Q: The target is a stress responsive A/B barrel domain protein from Planctomycetota: MAVEHIVWVKFNDGVSEEKKAELVDGLKGLESKVPGIERFTIGKNFTDRAKGFGLGFVVTLESKEALKVYAEHPEHVKVAVELKANAELMAMDYEF

The starting antibody Fv, with its heavy (H:) and light (L:) chains each numbered sequentially, is: VH: QVQLVQSGAEVKKPGSSVKVSCKASGGTFSRLVVSWVRQAPGQGLEWMGGIIPRFGTTNYAQKFQGRVTITADESTSTAYMELSSLRSEDTAVYYCARGGERARGFTMAVWGQGTTVTVSS VL: QSVLTQPPSVSEAPRQRVTISCSGSSSNIGLIPVNWYQQLPGKAPKLLIYYDKRRPSGVSDRFSGSKSGTSASLAISGLQSEDEADYYCAALQVINNTWVFGGGTQLTVL

Co-folded model of the target and the binder:
């Protein structure tokens, strides 16, 4: 069964637009570097129901095994550390 | 239903190059890693490198770094492996392989028939 | 001198069970799903086991895979003469995204 890995991002106060763009580019780059990603989408929130979270991304992974690889992959860890230093995150994972 | 059909056998002189083709039919080409694996007579399987055609991302085994070039053409669903500065030790059967419908990012599920490359002086 | 270590050969009588080991590290088998490939004499390799223990369609349930820590095992039950082949484990090296095969195990059914 495939997995949707869904992440909501609320950038910390004072994070520059340049830094935000750098982090978004790093996330986009994961699709070509981490095995098992079926699809990647990322975008700015445009409604008022996200409790202040302004960015979202969805990583479609081929399996739970692929999700474990993704979570621990060195390229993902690099991006994740930088993202967590600059933002509050929420994540949800489900099989489909 | 996916098939990988490779180009025919080659006889090469030392110091030359060889370029082997691998045409995919009956499936998705762009997102699946195409790997190249060789096997010298009486020896085991040796992964040489791979490419993700959509991104052009390549990875090469250290042993072949600098001598191997892997490319892909999405319009023809064909991957290529070029090995330069050939030596007698490069005599082998060269396979292409690709991920299947399941475990796409983690398997070599579909294999070509192999291409014999003989390097003789 | 493979990163994944397999015994060079194993043998067993018909109808018996044999296991083939594959030892790796935390940077491959410990994280990455292990595959097993069967190579019959004169043929291209064939995917036998993926995701440590799953069988592709058309592979007999006499073949099973398992993993513990950084070691994997292929078991073949009810051995038949057509099981005589070379068997390879494989996994991705995460640090540099390169695949590695074990050295291969030649199975003889005696």
């Amino acid at each position: 069964m495939a997995v949707e890995h869904i992440v909501w991002v609320k950038f910390n106060d004072g994070v520059s637009e340049e830094k935000k763009a750098e982090l978004v580019d790093g996330l986009k780059g994961l699709e070509s570097k981490v095995p098992g990603i079926e699809r990647f989408t990322i975008g700015k929130n445009f409604t008022d129901r996200a409790k202040g979270f302004g960015l979202g991304f969805v990583v479609t992974l081929e399996s739970k095994e692929a999700l474990k690889v993704y979570a621990e992959h060195p390229e993902h860890v690099k991006v994740a550390v930088e993202l967590k230093a600059n933002a509050e995150l929420m994540a949800m994972d489900y099989e489909f | 239903q996916v098939q990988l059909v490779q180009s025919g056998a080659e006889v090469k002189k030392p110091g030359s190059s060889v370029k082997v083709s691998c045409k995919a039919s009956g499936g998705t080409f762009s997102r699946l890693v195409v790997s190249w694996v060789r096997q010298a007579p009486g020896q085991g399987l040796e992964w040489m490198g791979g490419i993700i055609p959509r991104f052009g991302t390549t990875n090469y085994a250290q042993k072949f770094q600098g001598r191997v070039t892997i490319t892909a053409d999405e319009s023809t669903s064909t991957a290529y492996m070029e090995l330069s500065s050939l030596r007698s030790e490069d005599t082998a059967v060269y396979y292409c392989a690709r991920g299947g419908e399941r475990a796409r990012g983690f398997t070599m599920a579909v294999w070509g028939q192999g291409t014999t490359v003989t390097v003789s002086s | 001198q493979s990163v994944l270590t397999q015994p060079p050969s194993v043998s067993e009588a018909p109808r018996q069970r044999v296991t083939i080991s594959c030892s790796g590290s935390s940077s491959n088998i410990g994280l990455i799903p292990v595959n097993w490939y069967q190579q019959l004499p004169g043929k291209a390799p064939k995917l036998l086991i993926y995701y440590d223990k799953r069988r592709p369609s058309g592979v007999s349930d006499r073949f099973s895979g398992s993993k513990s820590g950084t070691s994997a095992s292929l078991a073949i039950s009810g051995l038949q003469s057509e099981d005589e082949a070379d068997y390879y484990c494989a996994a991705l090296q995460v640090i540099n995204n390169t695949w590695v095969f074990g050295g291969g195990t030649q199975l003889t059914v005696l």

A: All structures and outcomes here come from computed predictions of the interface, not from measurements.

Q: H:Arg54 has no steady target contact, while L:Asn97 hydrogen-bonds to the target's His73 and Lys33 backbone. Would H:Arg54His/L:Asn97Arg hurt how this binder sticks?

A: Yes, it's predicted to hurt, so the starting design stays. The mutant has no reliable binding pose. Arginine may be too long for the asparagine's place, though the two mutations can't be judged separately.

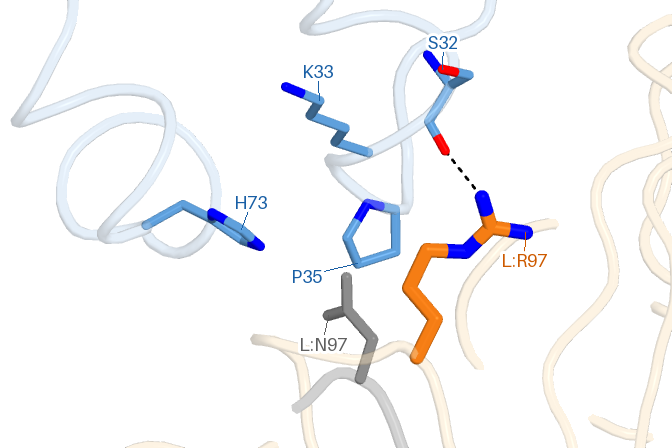
L:Asn97Arg, with the old side chain gray, the new one orange, and target Ser32, Lys33, Pro35 and His73 blue. Here and below, any dashes link polar atoms that lie close in one sampled model; the text follows the consensus of the predictions, so the two can differ.

Q: H:Phe55 rests against target Glu31 and Ser32. Does the H:Phe55Val mutant bind more tightly than the starting design?

A: Yes, more tightly in the prediction, and it becomes the best design so far. The valine makes no steady contact. L:Val94 gains packing against target His73, but H:Arg31 loses its salt bridge to target Glu31, and L:Asn97 its hydrogen bond to His73. These contacts don't readily explain the gain.

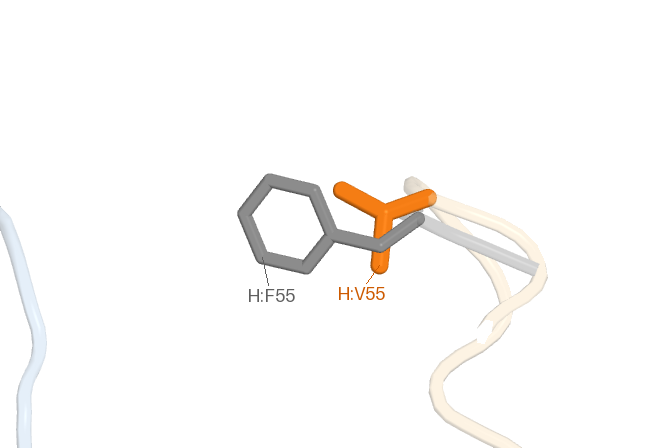
H:Phe55Val, with the old binder laid onto the new pose and no target residue close enough to draw.

Q: L:Arg54 forms a salt bridge with target Glu65, and L:Leu92 touches target Pro35. After L:Arg54His/L:Leu92Arg, does the binder attach better than before?

A: No, it's predicted to attach far less well, with no dependable pose. Histidine is shorter and mostly neutral, so it probably gives up the salt bridge, while arginine brings a charge to a nonpolar contact.

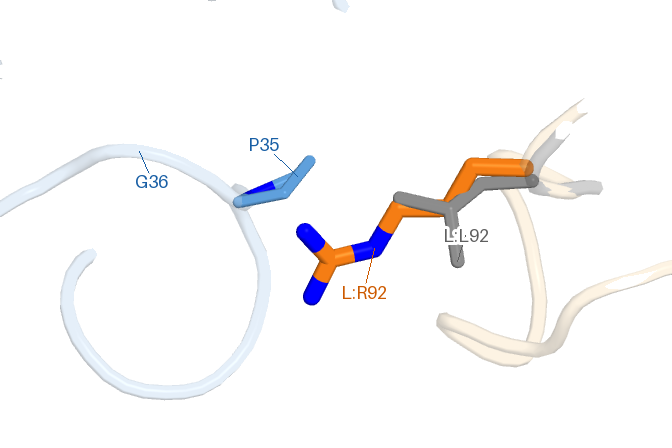
L:Leu92Arg, overlaid on the earlier pose beside target Pro35 and Gly36.

Q: H:Phe106 nestles among target Pro35, Gly36, Glu62, Ala66 and Val69. L:Tyr51 hydrogen-bonds to target Glu62 and Ser63 and lies against Ser63 and Glu65. Would H:Phe106Met/L:Tyr51Ile help or hurt the interaction?

A: Hurt, and badly, according to the prediction. The binder can't be placed with confidence. Two aromatic rings go at once: flexible methionine may fill the phenylalanine's site poorly, and isoleucine has no hydroxyl for hydrogen bonding.

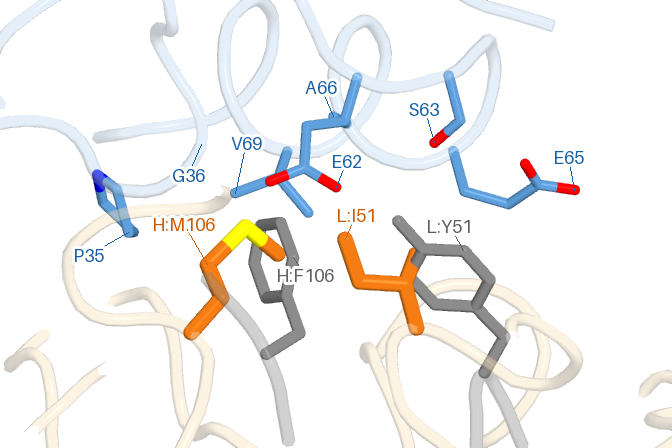
H:Phe106Met/L:Tyr51Ile with target Pro35, Gly36, Glu62, Ser63, Glu65, Ala66 and Val69.

Q: H:Val33 makes no lasting contact, and H:Ala103 only grazes target Glu62. Would H:Val33Ala/H:Ala103Ser hurt how the binder sticks?

A: No, likely no real effect on predicted binding, and neither mutation is kept. H:Ala33 still has no steady contact, and H:Ser103 only brushes Glu62. Both side chains seem peripheral enough to tolerate small changes.

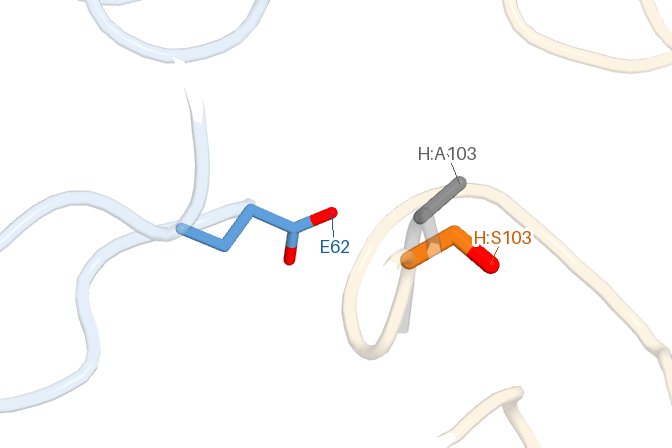
H:Ala103Ser beside target Glu62.

Q: L:Ile32 lightly touches target Val69, and L:Tyr51 engages target Glu62, Ser63 and Glu65. Does L:Ile32Phe/L:Tyr51Arg bind more tightly than the best design so far?

A: No, it's predicted to bind far less tightly, and no clear pose emerges. Arginine might seem suited to the two glutamates, but charge may be no substitute for the tyrosine's shape. This pair alone can't show which mutation is responsible.

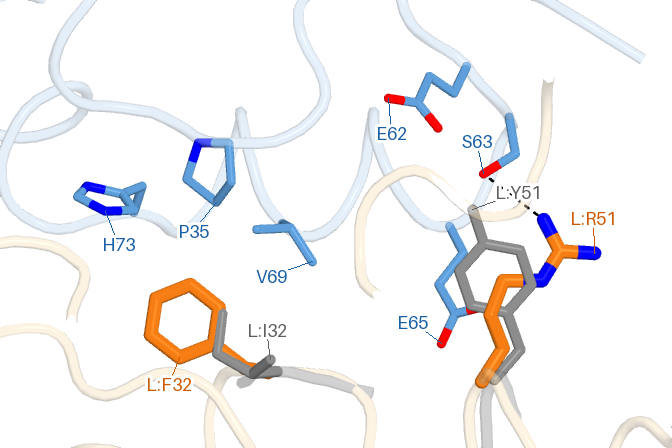
L:Ile32Phe/L:Tyr51Arg with target Pro35, Glu62, Ser63, Glu65, Val69 and His73.

Q: L:Tyr51Trp/L:Val94Asn replaces that same tyrosine, along with a valine lying against target His73 and Pro74. Does the binder attach better afterward?

A: No, it's expected to attach much less well, and its placement is uncertain. Tryptophan is aromatic but bulkier and lacks the hydroxyl, while asparagine makes a nonpolar contact polar. Either could spoil the fit.

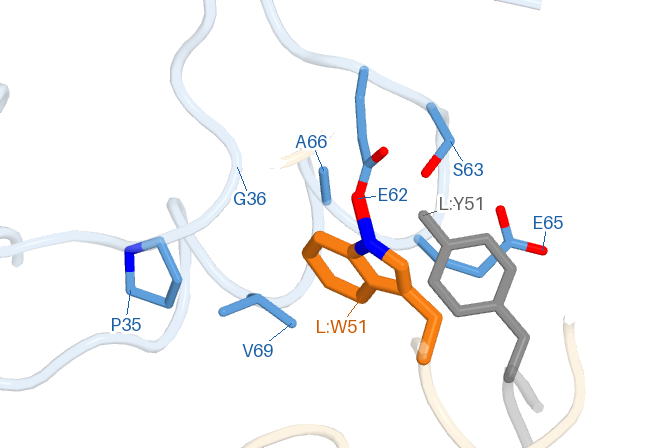
L:Tyr51Trp among target residues including Glu62, Ser63, Glu65 and Val69.

Q: The backbone of H:Gly105 hydrogen-bonds to target Glu62, which is also a partner of L:Tyr51. Would H:Gly105Arg/L:Tyr51Asn help or hurt?

A: Hurt, by a large predicted margin, leaving no trustworthy pose. Arginine may not fit where glycine sits, and asparagine, though polar, is probably too short to reach the tyrosine's partners.

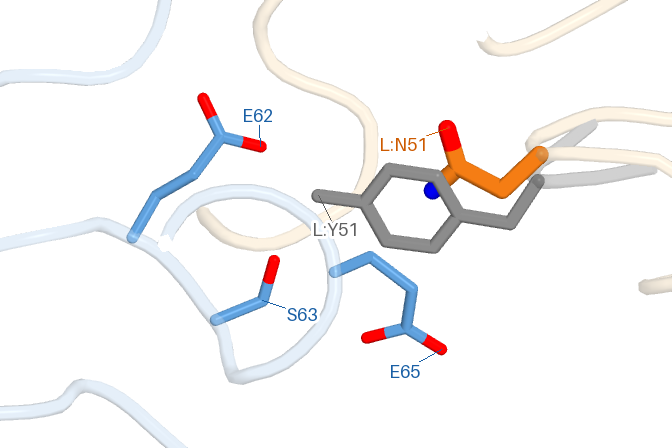
L:Tyr51Asn, overlaid on the earlier pose with target Glu62, Ser63 and Glu65.

Q: H:Gly105 holds target Glu62 only through its backbone, and L:Ile32 just reaches target Val69. Would H:Gly105Ser/L:Ile32Phe hurt how the binder sticks?

A: No, it should actually help a great deal, and on that prediction both mutations join H:Val55 in the best design so far. H:Ser105 keeps the backbone bond and adds a side-chain hydrogen bond to Glu62. L:Phe32 spreads across target Pro35, Val69 and His73. Elsewhere, L:Asn97 gains contact with Pro35, while L:Tyr51 loses its bond to Glu62 and L:Val94 its contact with His73.

A small hydroxyl suits a carboxylate, and a broad ring suits a largely nonpolar patch, so both may contribute. The result also suggests that arginine is the main trouble in L:Ile32Phe/L:Tyr51Arg.

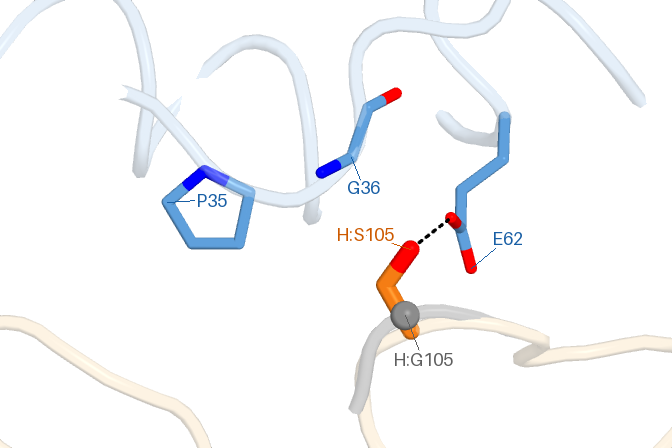
H:Gly105Ser with target Pro35, Gly36 and Glu62.

Q: H:Ser105 now bonds twice to target Glu62, and L:Arg54 pairs with target Glu65. Does H:Ser105Arg/L:Arg54Lys bind more tightly than the best design so far?

A: No, far less tightly in the model, with no settled pose. Lysine preserves the positive charge, so suspicion falls on H:Arg105, which removes the hydroxyl and may crowd the loop against the target.

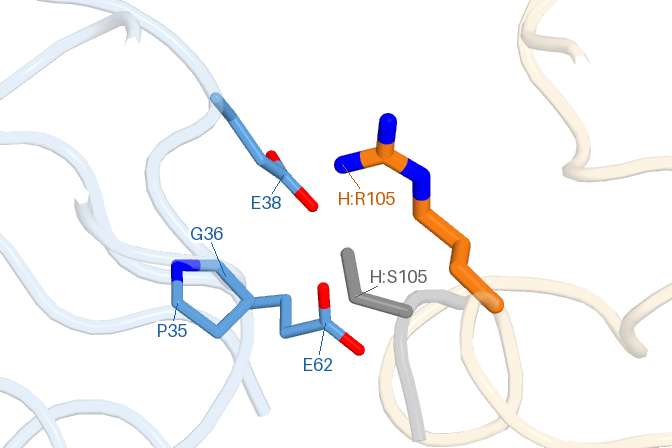
H:Ser105Arg, overlaid on the earlier pose with target Pro35, Gly36, Glu38 and Glu62.

Q: H:Phe106 and L:Phe32 both press against target Pro35 and Val69, among other residues. After H:Phe106Tyr/L:Phe32Tyr, does the binder attach better?

A: No, it's predicted to attach far less well, and the pose shifts. H:Tyr106 hydrogen-bonds to the backbone of target Pro35 but no longer packs against Gly36, Glu62 or Ala66. L:Tyr32 bonds to the backbone of target Glu72 but leaves Pro35 and His73. Despite some new heavy-chain packing, H:Arg104 loses its salt bridge to target Glu38, and L:Tyr51 its bond to target Ser63. Accommodating the hydroxyls apparently costs more than their hydrogen bonds return.

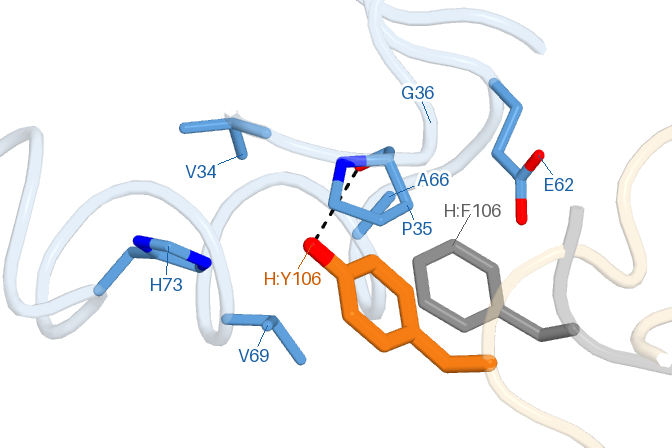
H:Phe106Tyr among target residues including Pro35, Gly36, Glu62, Ala66 and Val69.

Q: Would L:Arg54Lys alone, at the salt bridge to target Glu65, help or hurt the interaction?

A: Neither, really. Predicted binding is about the same, and the arginine stays. Lysine forms the same salt bridge, so either positive side chain seems to serve. This points to H:Ser105Arg as the cause of the large loss when the two are combined.

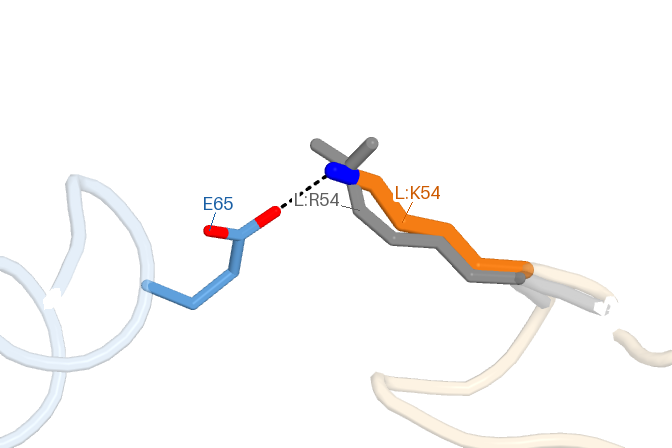
L:Arg54Lys beside target Glu65.

Q: L:Leu31 leans on target Glu72 and His73, while L:Tyr51 bonds to target Ser63 and lies against Ser63 and Glu65. Would L:Leu31Lys/L:Tyr51Trp hurt how the binder sticks?

A: Yes, it's predicted to hurt. L:Lys31 touches target Pro74 instead and forms no salt bridge. L:Trp51 meets target Glu65 and Val69 without the Ser63 bond. The heavy chain gains a few contacts, but L:Pro33 leaves Val69 and L:Asn97 loses its bond to the target's Lys33 backbone. The new contacts probably fail to make up for those lost.

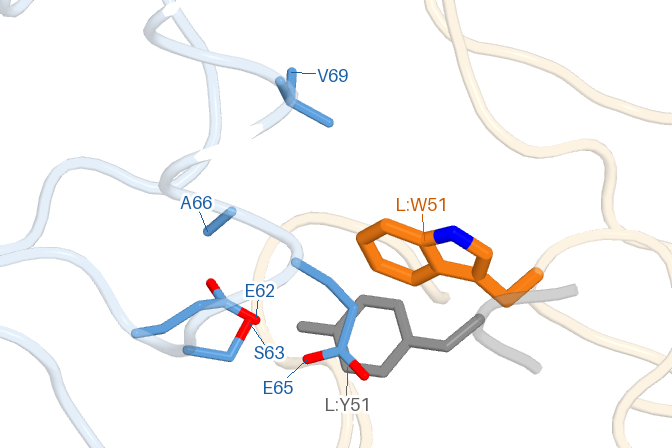
L:Tyr51Trp with target Glu62, Ser63, Glu65, Ala66 and Val69.

Q: L:Tyr51Glu/L:Asn97Lys changes that tyrosine again, plus the asparagine that touches target Pro35 and bonds to His73 and the Lys33 backbone. Does the binder attach better than before?

A: No, far less well by prediction, with no reliable pose. The new glutamate would likely be repelled by target Glu62 and Glu65, and lysine may be too long for the asparagine's site.

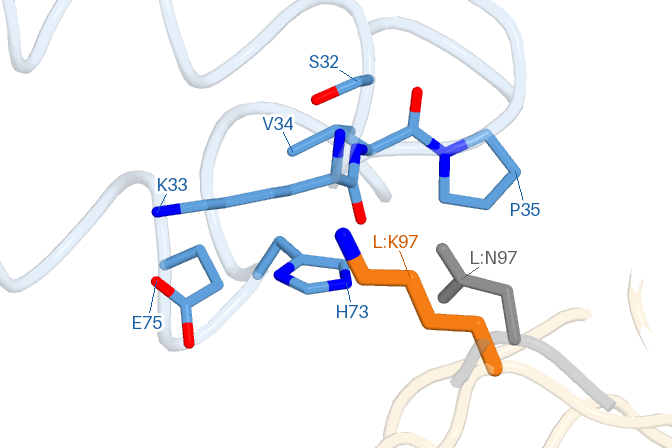
L:Asn97Lys, overlaid on the earlier pose near target Lys33, Pro35, His73 and Glu75.

Q: L:Leu92 and L:Asn97 both touch target Pro35, and the asparagine also makes those two hydrogen bonds. Would L:Leu92Gln/L:Asn97Tyr help or hurt?

A: Hurt. Computed binding is much weaker, and the pose is too uncertain to read contacts from. Glutamine puts a polar group against the proline ring, and tyrosine may overfill the neighboring space.

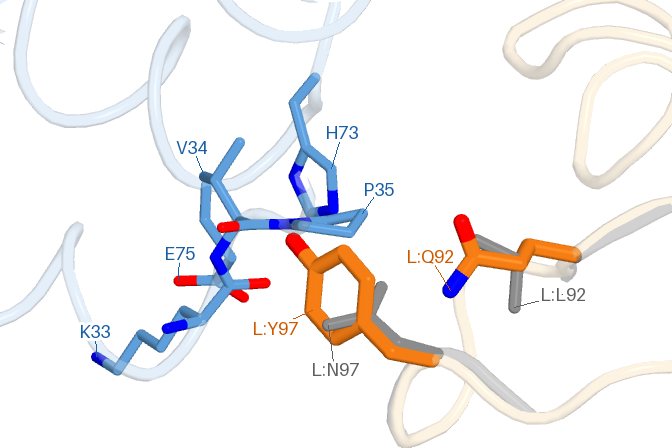
L:Leu92Gln/L:Asn97Tyr, overlaid on the earlier pose with target Lys33, Val34, Pro35, His73 and Glu75.

Q: H:Val55 has no steady contact, and L:Asn97 still engages target Lys33, Pro35 and His73. Does H:Val55Arg/L:Asn97Ser bind more tightly than the best design so far?

A: Yes, it's predicted to bind more tightly, and both mutations are kept. H:Arg55 forms a salt bridge with target Glu31 and a hydrogen bond to the backbone of target Glu38. L:Ser97 only skims Lys33 and Pro35. The arginine's reach and charge plausibly outweigh the asparagine's lost bonds, although neither mutation appears alone.

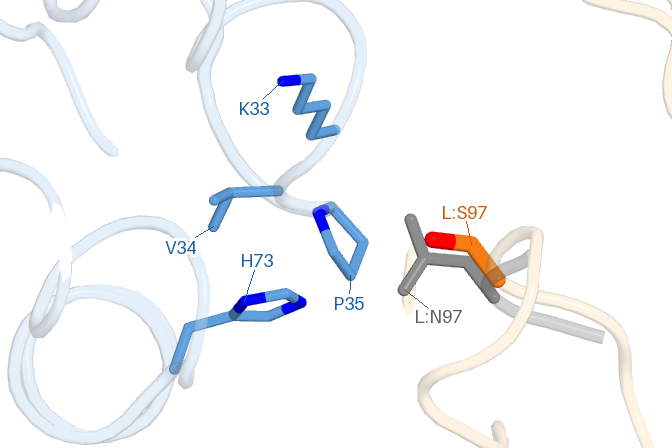
L:Asn97Ser with target Lys33, Val34, Pro35 and His73.

Q: Which design comes out best overall?

A: That last one, which is predicted to bind far better than the start and has a confidently modelled interface. Relative to the start it carries H:Phe55Arg/H:Gly105Ser/L:Ile32Phe/L:Asn97Ser: VH: QVQLVQSGAEVKKPGSSVKVSCKASGGTFSRLVVSWVRQAPGQGLEWMGGIIPRRGTTNYAQKFQGRVTITADESTSTAYMELSSLRSEDTAVYYCARGGERARSFTMAVWGQGTTVTVSS VL: QSVLTQPPSVSEAPRQRVTISCSGSSSNIGLFPVNWYQQLPGKAPKLLIYYDKRRPSGVSDRFSGSKSGTSASLAISGLQSEDEADYYCAALQVINSTWVFGGGTQLTVL

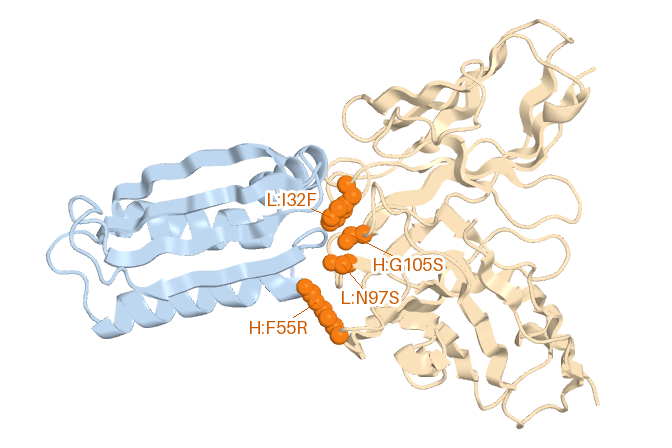
The final complex, with the target pale blue, the binder pale orange and the side chains that differ from the start as orange spheres.

Q: What does this target want from a binder?

A: The predictions favor nonpolar packing over target Pro35 and Val69, supplied by H:Phe106 and L:Phe32 with support from L:Leu92 and L:Pro33. Around that patch, they favor partners for the target's glutamates: H:Arg55 for Glu31, H:Arg104 for Glu38, arginine or lysine at L:54 for Glu65, and the small H:Ser105 for Glu62. They also favor keeping L:Tyr51 beside target Ser63, since every mutant replacing it fares worse, though each carries a second mutation.

They disfavor arginine at H:105, despite the nearby glutamate, and adding hydroxyls to both central phenylalanines. Less certainly, because the evidence comes from paired mutations, they disfavor polar or charged residues at L:92 and large ones at L:97.